Mutations in a minibinder against a bacterial xylose isomerase domain-containing protein

Target sequence: MLENLNEAVDHPKTPFAKAEDTLALVSSVNRPALKLNLDLYHAQIGEGNLIELCRRALPYIGEIQVADVPGRMEPGTGEINYKAIARALKDMGYRGTIGMEAWASGDDETALARFSDAFTV

Starting binder, 86 residues: GRPFEHDYAAIAMDPATGRFQRRVHRELLASLSPESDEFERRLYARYERHADEEGFSPERRARFRKFARAQLRLMREARRQARAAQ

The site on this xylose isomerase domain-containing protein centres on a strand, Ile98 to Ala102, that pairs with the binder's first strand. Around it, the target offers hydrophobic side chains (Leu89, Leu112, Phe115, Phe119) and acidic ones (Glu63, Glu101, Asp108, Glu109). All structures and outcomes here are computed predictions, untested by experiment.

Each variant mutates the binder and is compared with the parent, the best design so far. A mutation is carried forward only when its variant becomes the parent.

1. Arg63, in the binder's third helix, rests against target Asp108 and forms a salt bridge with it. What does p.Arg63Gln do? Prediction: The modelled interface deteriorates sharply, and the binder has no reliable placement. Glutamine is shorter and neutral, so loss of the charge pair is the likely cause.

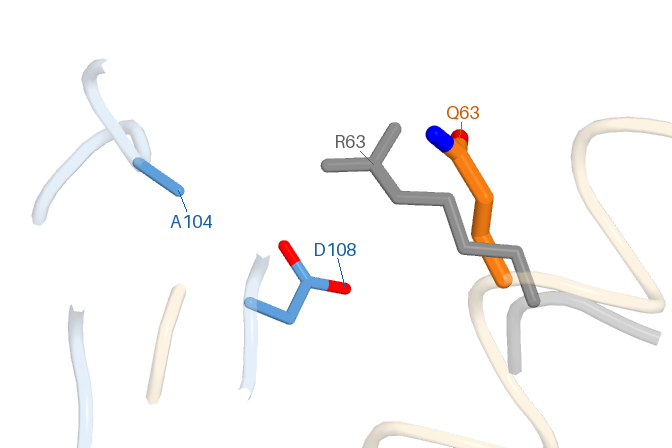
Close-up of p.Arg63Gln, with the old side chain gray, the new one orange, and target Ala104 and Asp108 blue. These views use one predicted model apiece and draw its polar contacts as dashes; the text counts only contacts that most of the models share.

2. Arg22, in the binder's first helix, lies against target Gln65 and pairs with target Glu101. How does p.Arg22Pro fare? Prediction: Predicted affinity falls steeply, leaving the binding mode uncertain. Proline cannot form the salt bridge and, lacking a backbone NH, may also disturb the helix.

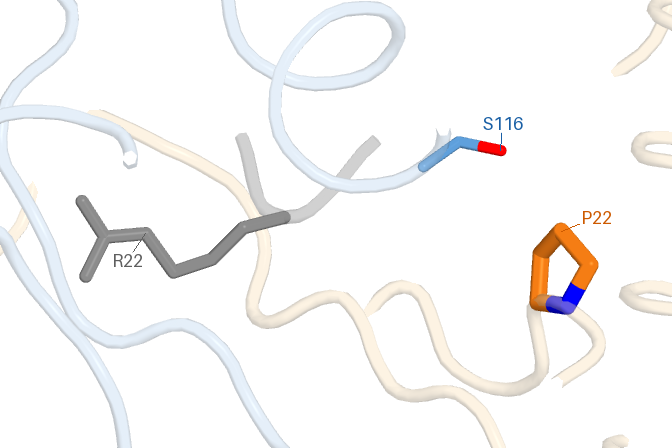
p.Arg22Pro with target Ser116, the parent overlaid on the variant's pose.

3. Ile11, on the binder's strand, touches target Ala104 and Asp108. What follows from p.Ile11Glu? Prediction: The modelled interface deteriorates greatly, and no dependable pose emerges. Glutamate probably sacrifices nonpolar packing while bringing a repelling charge near target Asp108.

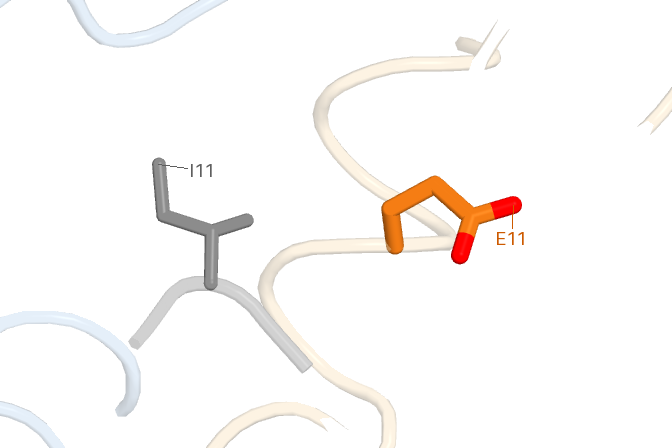
p.Ile11Glu, parent overlaid, with no target residue near enough to draw.

4. What if p.Ile11Arg instead replaces the isoleucine beside target Ala104 and Asp108? Prediction: Predicted affinity falls. Arg11 lies against target Trp103. Binder Ala9 and Leu74 gain contacts, but binder Tyr8 loses its hydrogen bond to target Glu63 and its packing against Thr97 and Gly99. With either charge unfavorable, position 11 seems to suit a compact hydrophobic side chain.

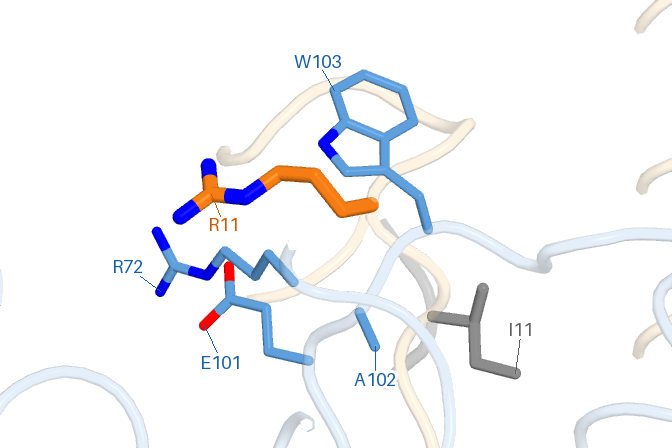
p.Ile11Arg, parent overlaid, with target Arg72, Glu101, Ala102 and Trp103.

5. Binder Arg22 reaches target Gln65 and Glu101. What is the effect of p.Arg22Val? Prediction: There is a large fall in predicted affinity, with no trustworthy pose. Valine and proline both suit helices poorly, but they also both lack arginine's reach and charge, which may explain their shared result.

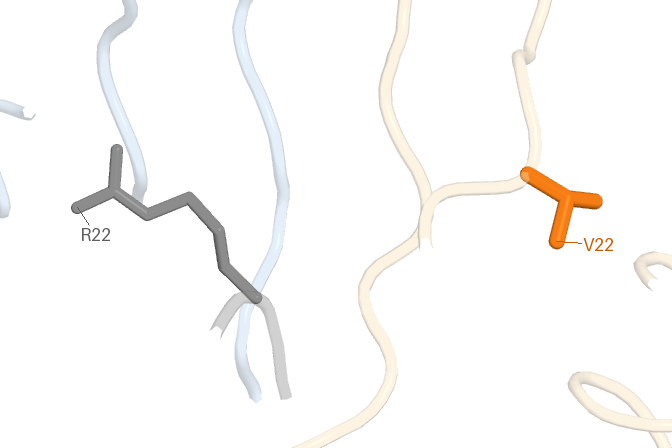
p.Arg22Val, parent overlaid, with no target residue within drawing range.

6. Arg26, also in the binder's first helix, forms a salt bridge with target Glu63. What happens with p.Arg26Tyr? Prediction: The modelled interface deteriorates severely, and the binder's position becomes uncertain. Tyrosine can donate a hydrogen bond, but this apparently cannot replace a positive charge facing the carboxylate.

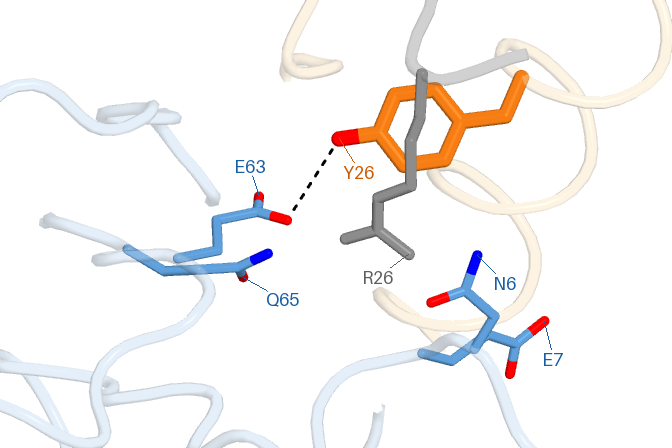
p.Arg26Tyr with target Asn6, Glu7, Glu63 and Gln65.

7. Arg2, in the binder's opening loop, only grazes target Lys90 and Val121. Does p.Arg2Lys matter? Prediction: Predicted affinity is essentially unchanged, and the parent stays. Lys2 makes a main-chain hydrogen bond with target Val121. That bond needs no particular side chain and the charge is conserved, which plausibly explains the tolerance.

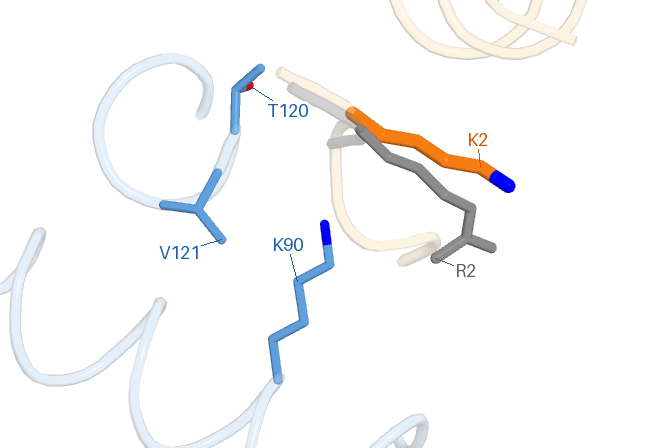
p.Arg2Lys with target Lys90, Thr120 and Val121.

8. Ala70, in the binder's third helix, sits against target Glu109. What does p.Ala70Leu bring? Prediction: The modelled interface deteriorates, and the variant cannot be placed with confidence. Leucine may be too bulky where the helix approaches the target, or too nonpolar for its acidic neighbor.

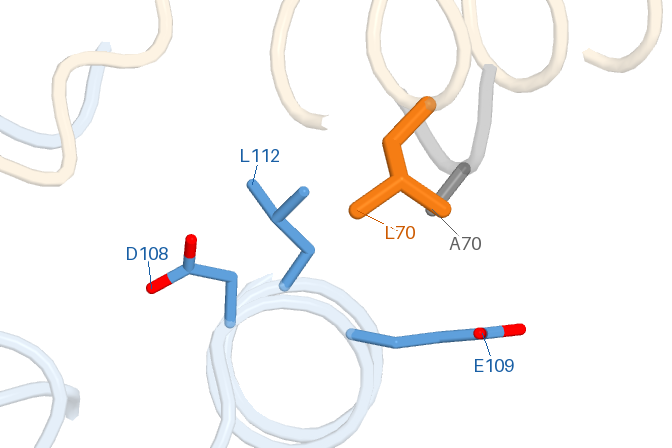
p.Ala70Leu with target Asp108, Glu109 and Leu112.

9. Phe67, in the same binder helix, packs against target Asp108 and Leu112. How does p.Phe67Asp compare? Prediction: Predicted affinity falls sharply, without a credible pose. Aspartate removes a nonpolar surface and probably repels target Asp108.

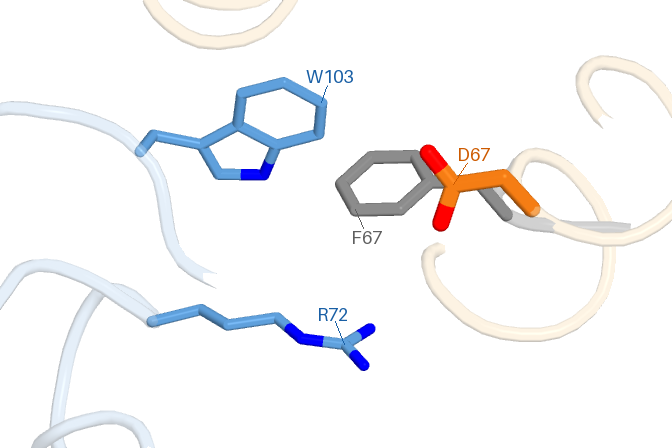
p.Phe67Asp, parent overlaid, with target Arg72 and Trp103.

10. What if p.Phe67Leu replaces that same ring beside target Asp108 and Leu112? Prediction: The modelled interface improves greatly, and this variant becomes the parent. Leu67 keeps only the contact with target Asp108. In the binder's opening loop, Gly1 and Arg2 gain hydrogen bonds to target Val121 and Ser116, respectively, and Pro3 meets target Arg95. A smaller side chain that is still hydrophobic may let the binder settle better, though the local contacts alone do not explain so large a gain.

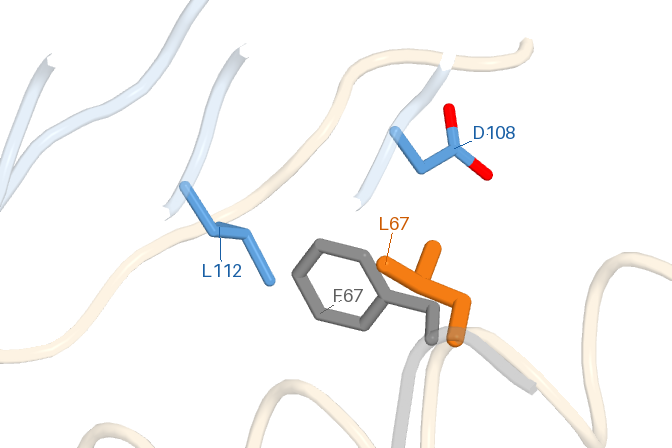
p.Phe67Leu with target Asp108 and Leu112.

11. Binder Leu67 now rests on target Asp108. What comes of p.Leu67Asn? Prediction: Predicted affinity falls steeply, even though Asn67 hydrogen-bonds to target Asp108. Asparagine is close to leucine in size, so nonpolar character seems more valuable here than a bond that must compete with water.

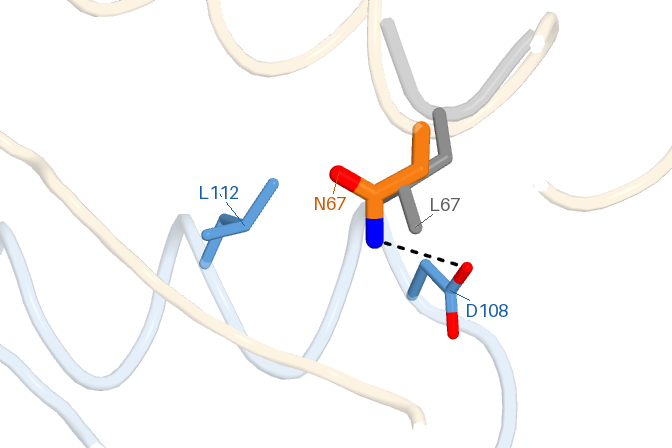
p.Leu67Asn with target Asp108 and Leu112.

12. Binder Arg26 pairs with target Glu63 in this parent too. How does p.Arg26Trp fare? Prediction: The modelled interface deteriorates greatly, and no pose is well supported. Like tyrosine, tryptophan puts a rigid, neutral ring where a flexible cation appears to be needed.

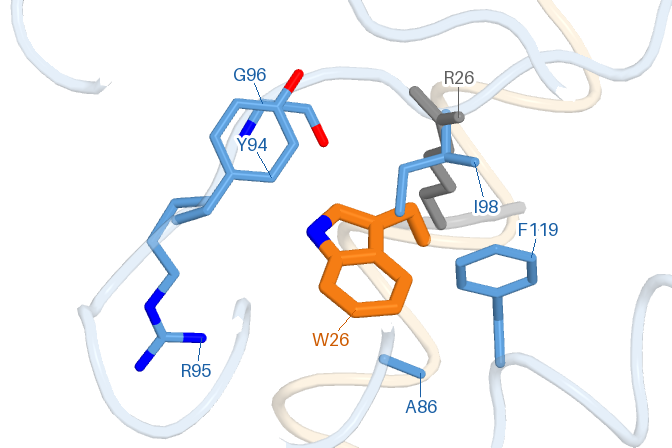
p.Arg26Trp, parent overlaid, with target Ala86, Tyr94, Arg95, Gly96, Ile98 and Phe119.

13. Gln71, in the binder's third helix, leans on target Leu112. What does p.Gln71Phe do? Prediction: Predicted affinity falls a long way. The binder shifts, and Phe71 finds no consistent partner. Binder Gly1 and Arg22 lose their hydrogen bonds to target Val121 and Gln65, respectively, and binder Pro3 leaves target Arg95. The ring may not fit the available space, despite the hydrophobic neighbor.

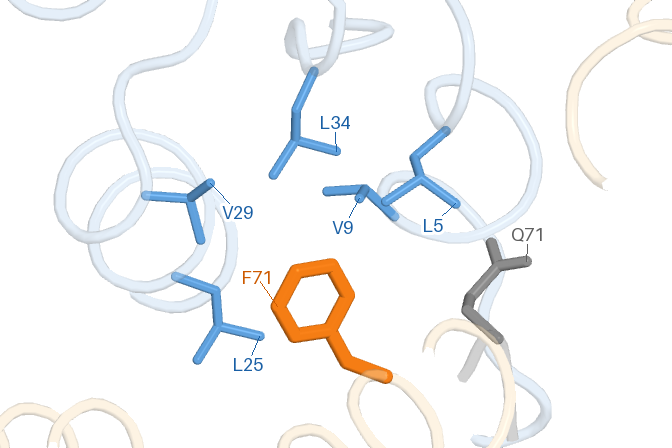
p.Gln71Phe, parent overlaid, with target Leu5, Val9, Leu25, Val29 and Leu34.

14. In this parent, Asp7 on the binder's strand makes only glancing contact with target Ile98. What follows from p.Asp7Leu? Prediction: Predicted affinity rises, making this variant the parent. Leu7 nestles against target Ile98, Phe115 and Phe119, a nonpolar patch that probably suits it better than a carboxylate. The opening loop also trades contacts: binder Arg2 gains hydrogen bonds to target Lys90 and Val121, as does binder Phe4 to target Phe119. Meanwhile, binder Gly1, Arg2 and Pro3 give up contacts with target Val121, Ser116 and Lys90, respectively.

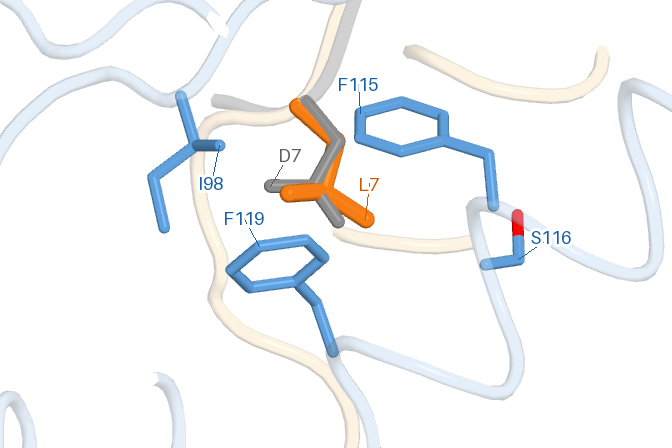
p.Asp7Leu with target Ile98, Phe115, Ser116 and Phe119.

15. Ala12, just past the binder's strand, shares a backbone hydrogen bond with target Ala102 and touches target Trp103. What is the effect of p.Ala12Met? Prediction: The modelled interface holds about level, and the parent is kept. Met12 retains the bond and spreads over target Arg72, Glu101, Ala102 and Trp103. Losses elsewhere may offset this: binder Leu7 leaves target Phe119, and binder Arg26 loses a hydrogen bond to target Asn37.

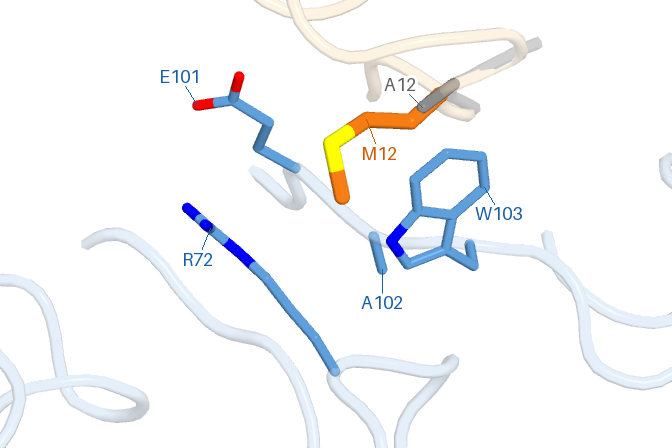
p.Ala12Met with target Arg72, Glu101, Ala102 and Trp103.

16. Tyr8, on the binder's strand, hydrogen-bonds to target Glu63 and packs against target Glu63, Thr97 and Gly99, while its backbone pairs with target Ile98 and Met100. What happens with p.Tyr8Ile? Prediction: Predicted affinity barely moves, so the parent stays. Ile8 keeps the backbone pairing and the Thr97 contact, while binder Ala10 and Arg26 lose contact with target Glu101 and Asn37, respectively. Isoleucine favors strands, and the pairing seems to matter more than tyrosine's hydroxyl.

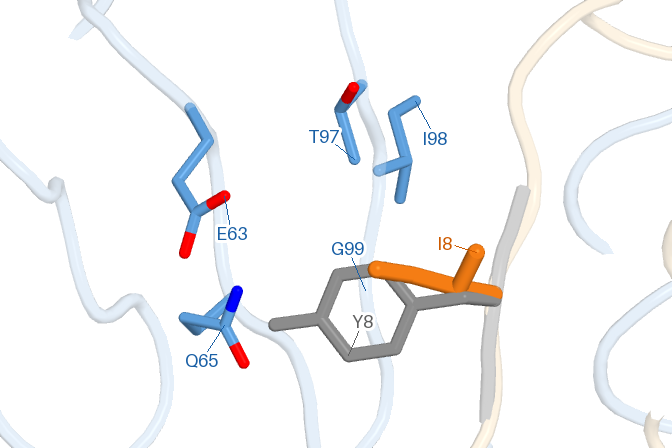
p.Tyr8Ile with target Glu63, Gln65, Thr97, Ile98 and Gly99.

17. Binder Arg26 now hydrogen-bonds to target Asn37, besides packing and forming a salt bridge with target Glu63. How does p.Arg26Tyr fare in this parent? Prediction: The modelled interface deteriorates sharply, with no reliable placement. The leucines at binder positions 7 and 67 apparently cannot make up for the lost charge pair.

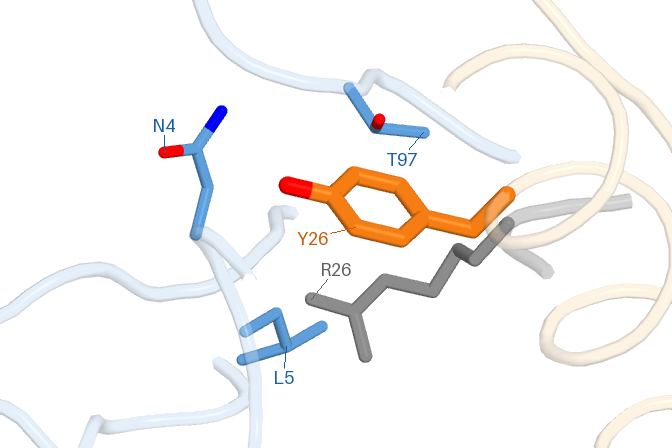
p.Arg26Tyr, parent overlaid, with target Asn4, Leu5 and Thr97.

18. Pro3, in the binder's opening loop, rests on target Thr120. What does p.Pro3Gln bring? Prediction: Predicted affinity stays about the same, and the mutation is not kept. Gln3 hydrogen-bonds to target Lys90, and binder Glu5 gains backbone bonds to target Arg95 and Gly96. Binder Arg2 and Phe4 lose their backbone bonds to the target, suggesting that the loop has alternative arrangements of similar worth.

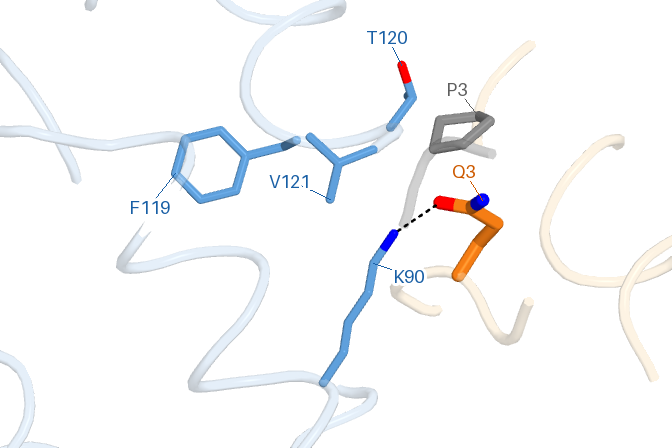
p.Pro3Gln, parent overlaid, with target Lys90, Phe119, Thr120 and Val121.

The best design in the series carries p.Asp7Leu+p.Phe67Leu. Its interface is modelled with confidence and ranks far above that of the starting binder.

Final sequence: GRPFEHLYAAIAMDPATGRFQRRVHRELLASLSPESDEFERRLYARYERHADEEGFSPERRARFRKLARAQLRLMREARRQARAAQ

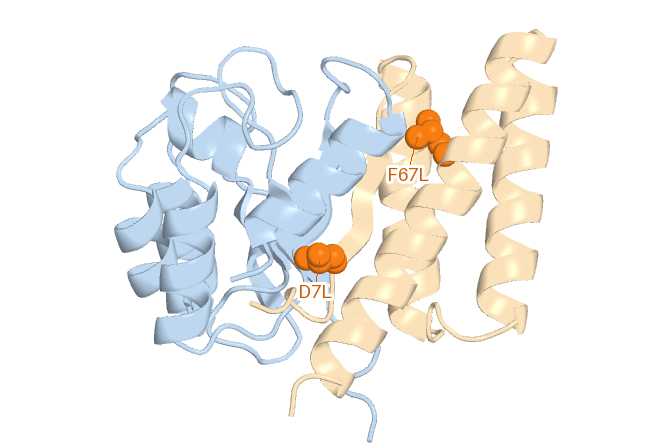
The final complex, with the target pale blue, the binder pale orange, and the changed side chains, Leu7 and Leu67, as orange spheres.

Against this target, the predictions favor a binder whose backbone, from His6 to Ala12, pairs with the target's Ile98 to Ala102 strand and is flanked by hydrophobic side chains. Leucine at binder position 7 covers target Ile98, Phe115 and Phe119, and isoleucine at 11 meets target Ala104 and Leu112. Binder Phe4, Ala9 and Leu74 add further packing, though no variant tests them. At binder position 67, leucine is preferred to phenylalanine, aspartate or asparagine.

The predictions also favor arginines facing the target's acids: binder Arg22 at target Asp10 and Glu101, binder Arg26 at target Glu63, and binder Arg63 at target Asp108. Binder positions 2, 3, 8 and 12 tolerate the substitutions tried. The changes to avoid, by these predictions, are neutral replacements for those arginines, a charge at 11, a polar side chain at 67, and added hydrophobic bulk at 70 or 71.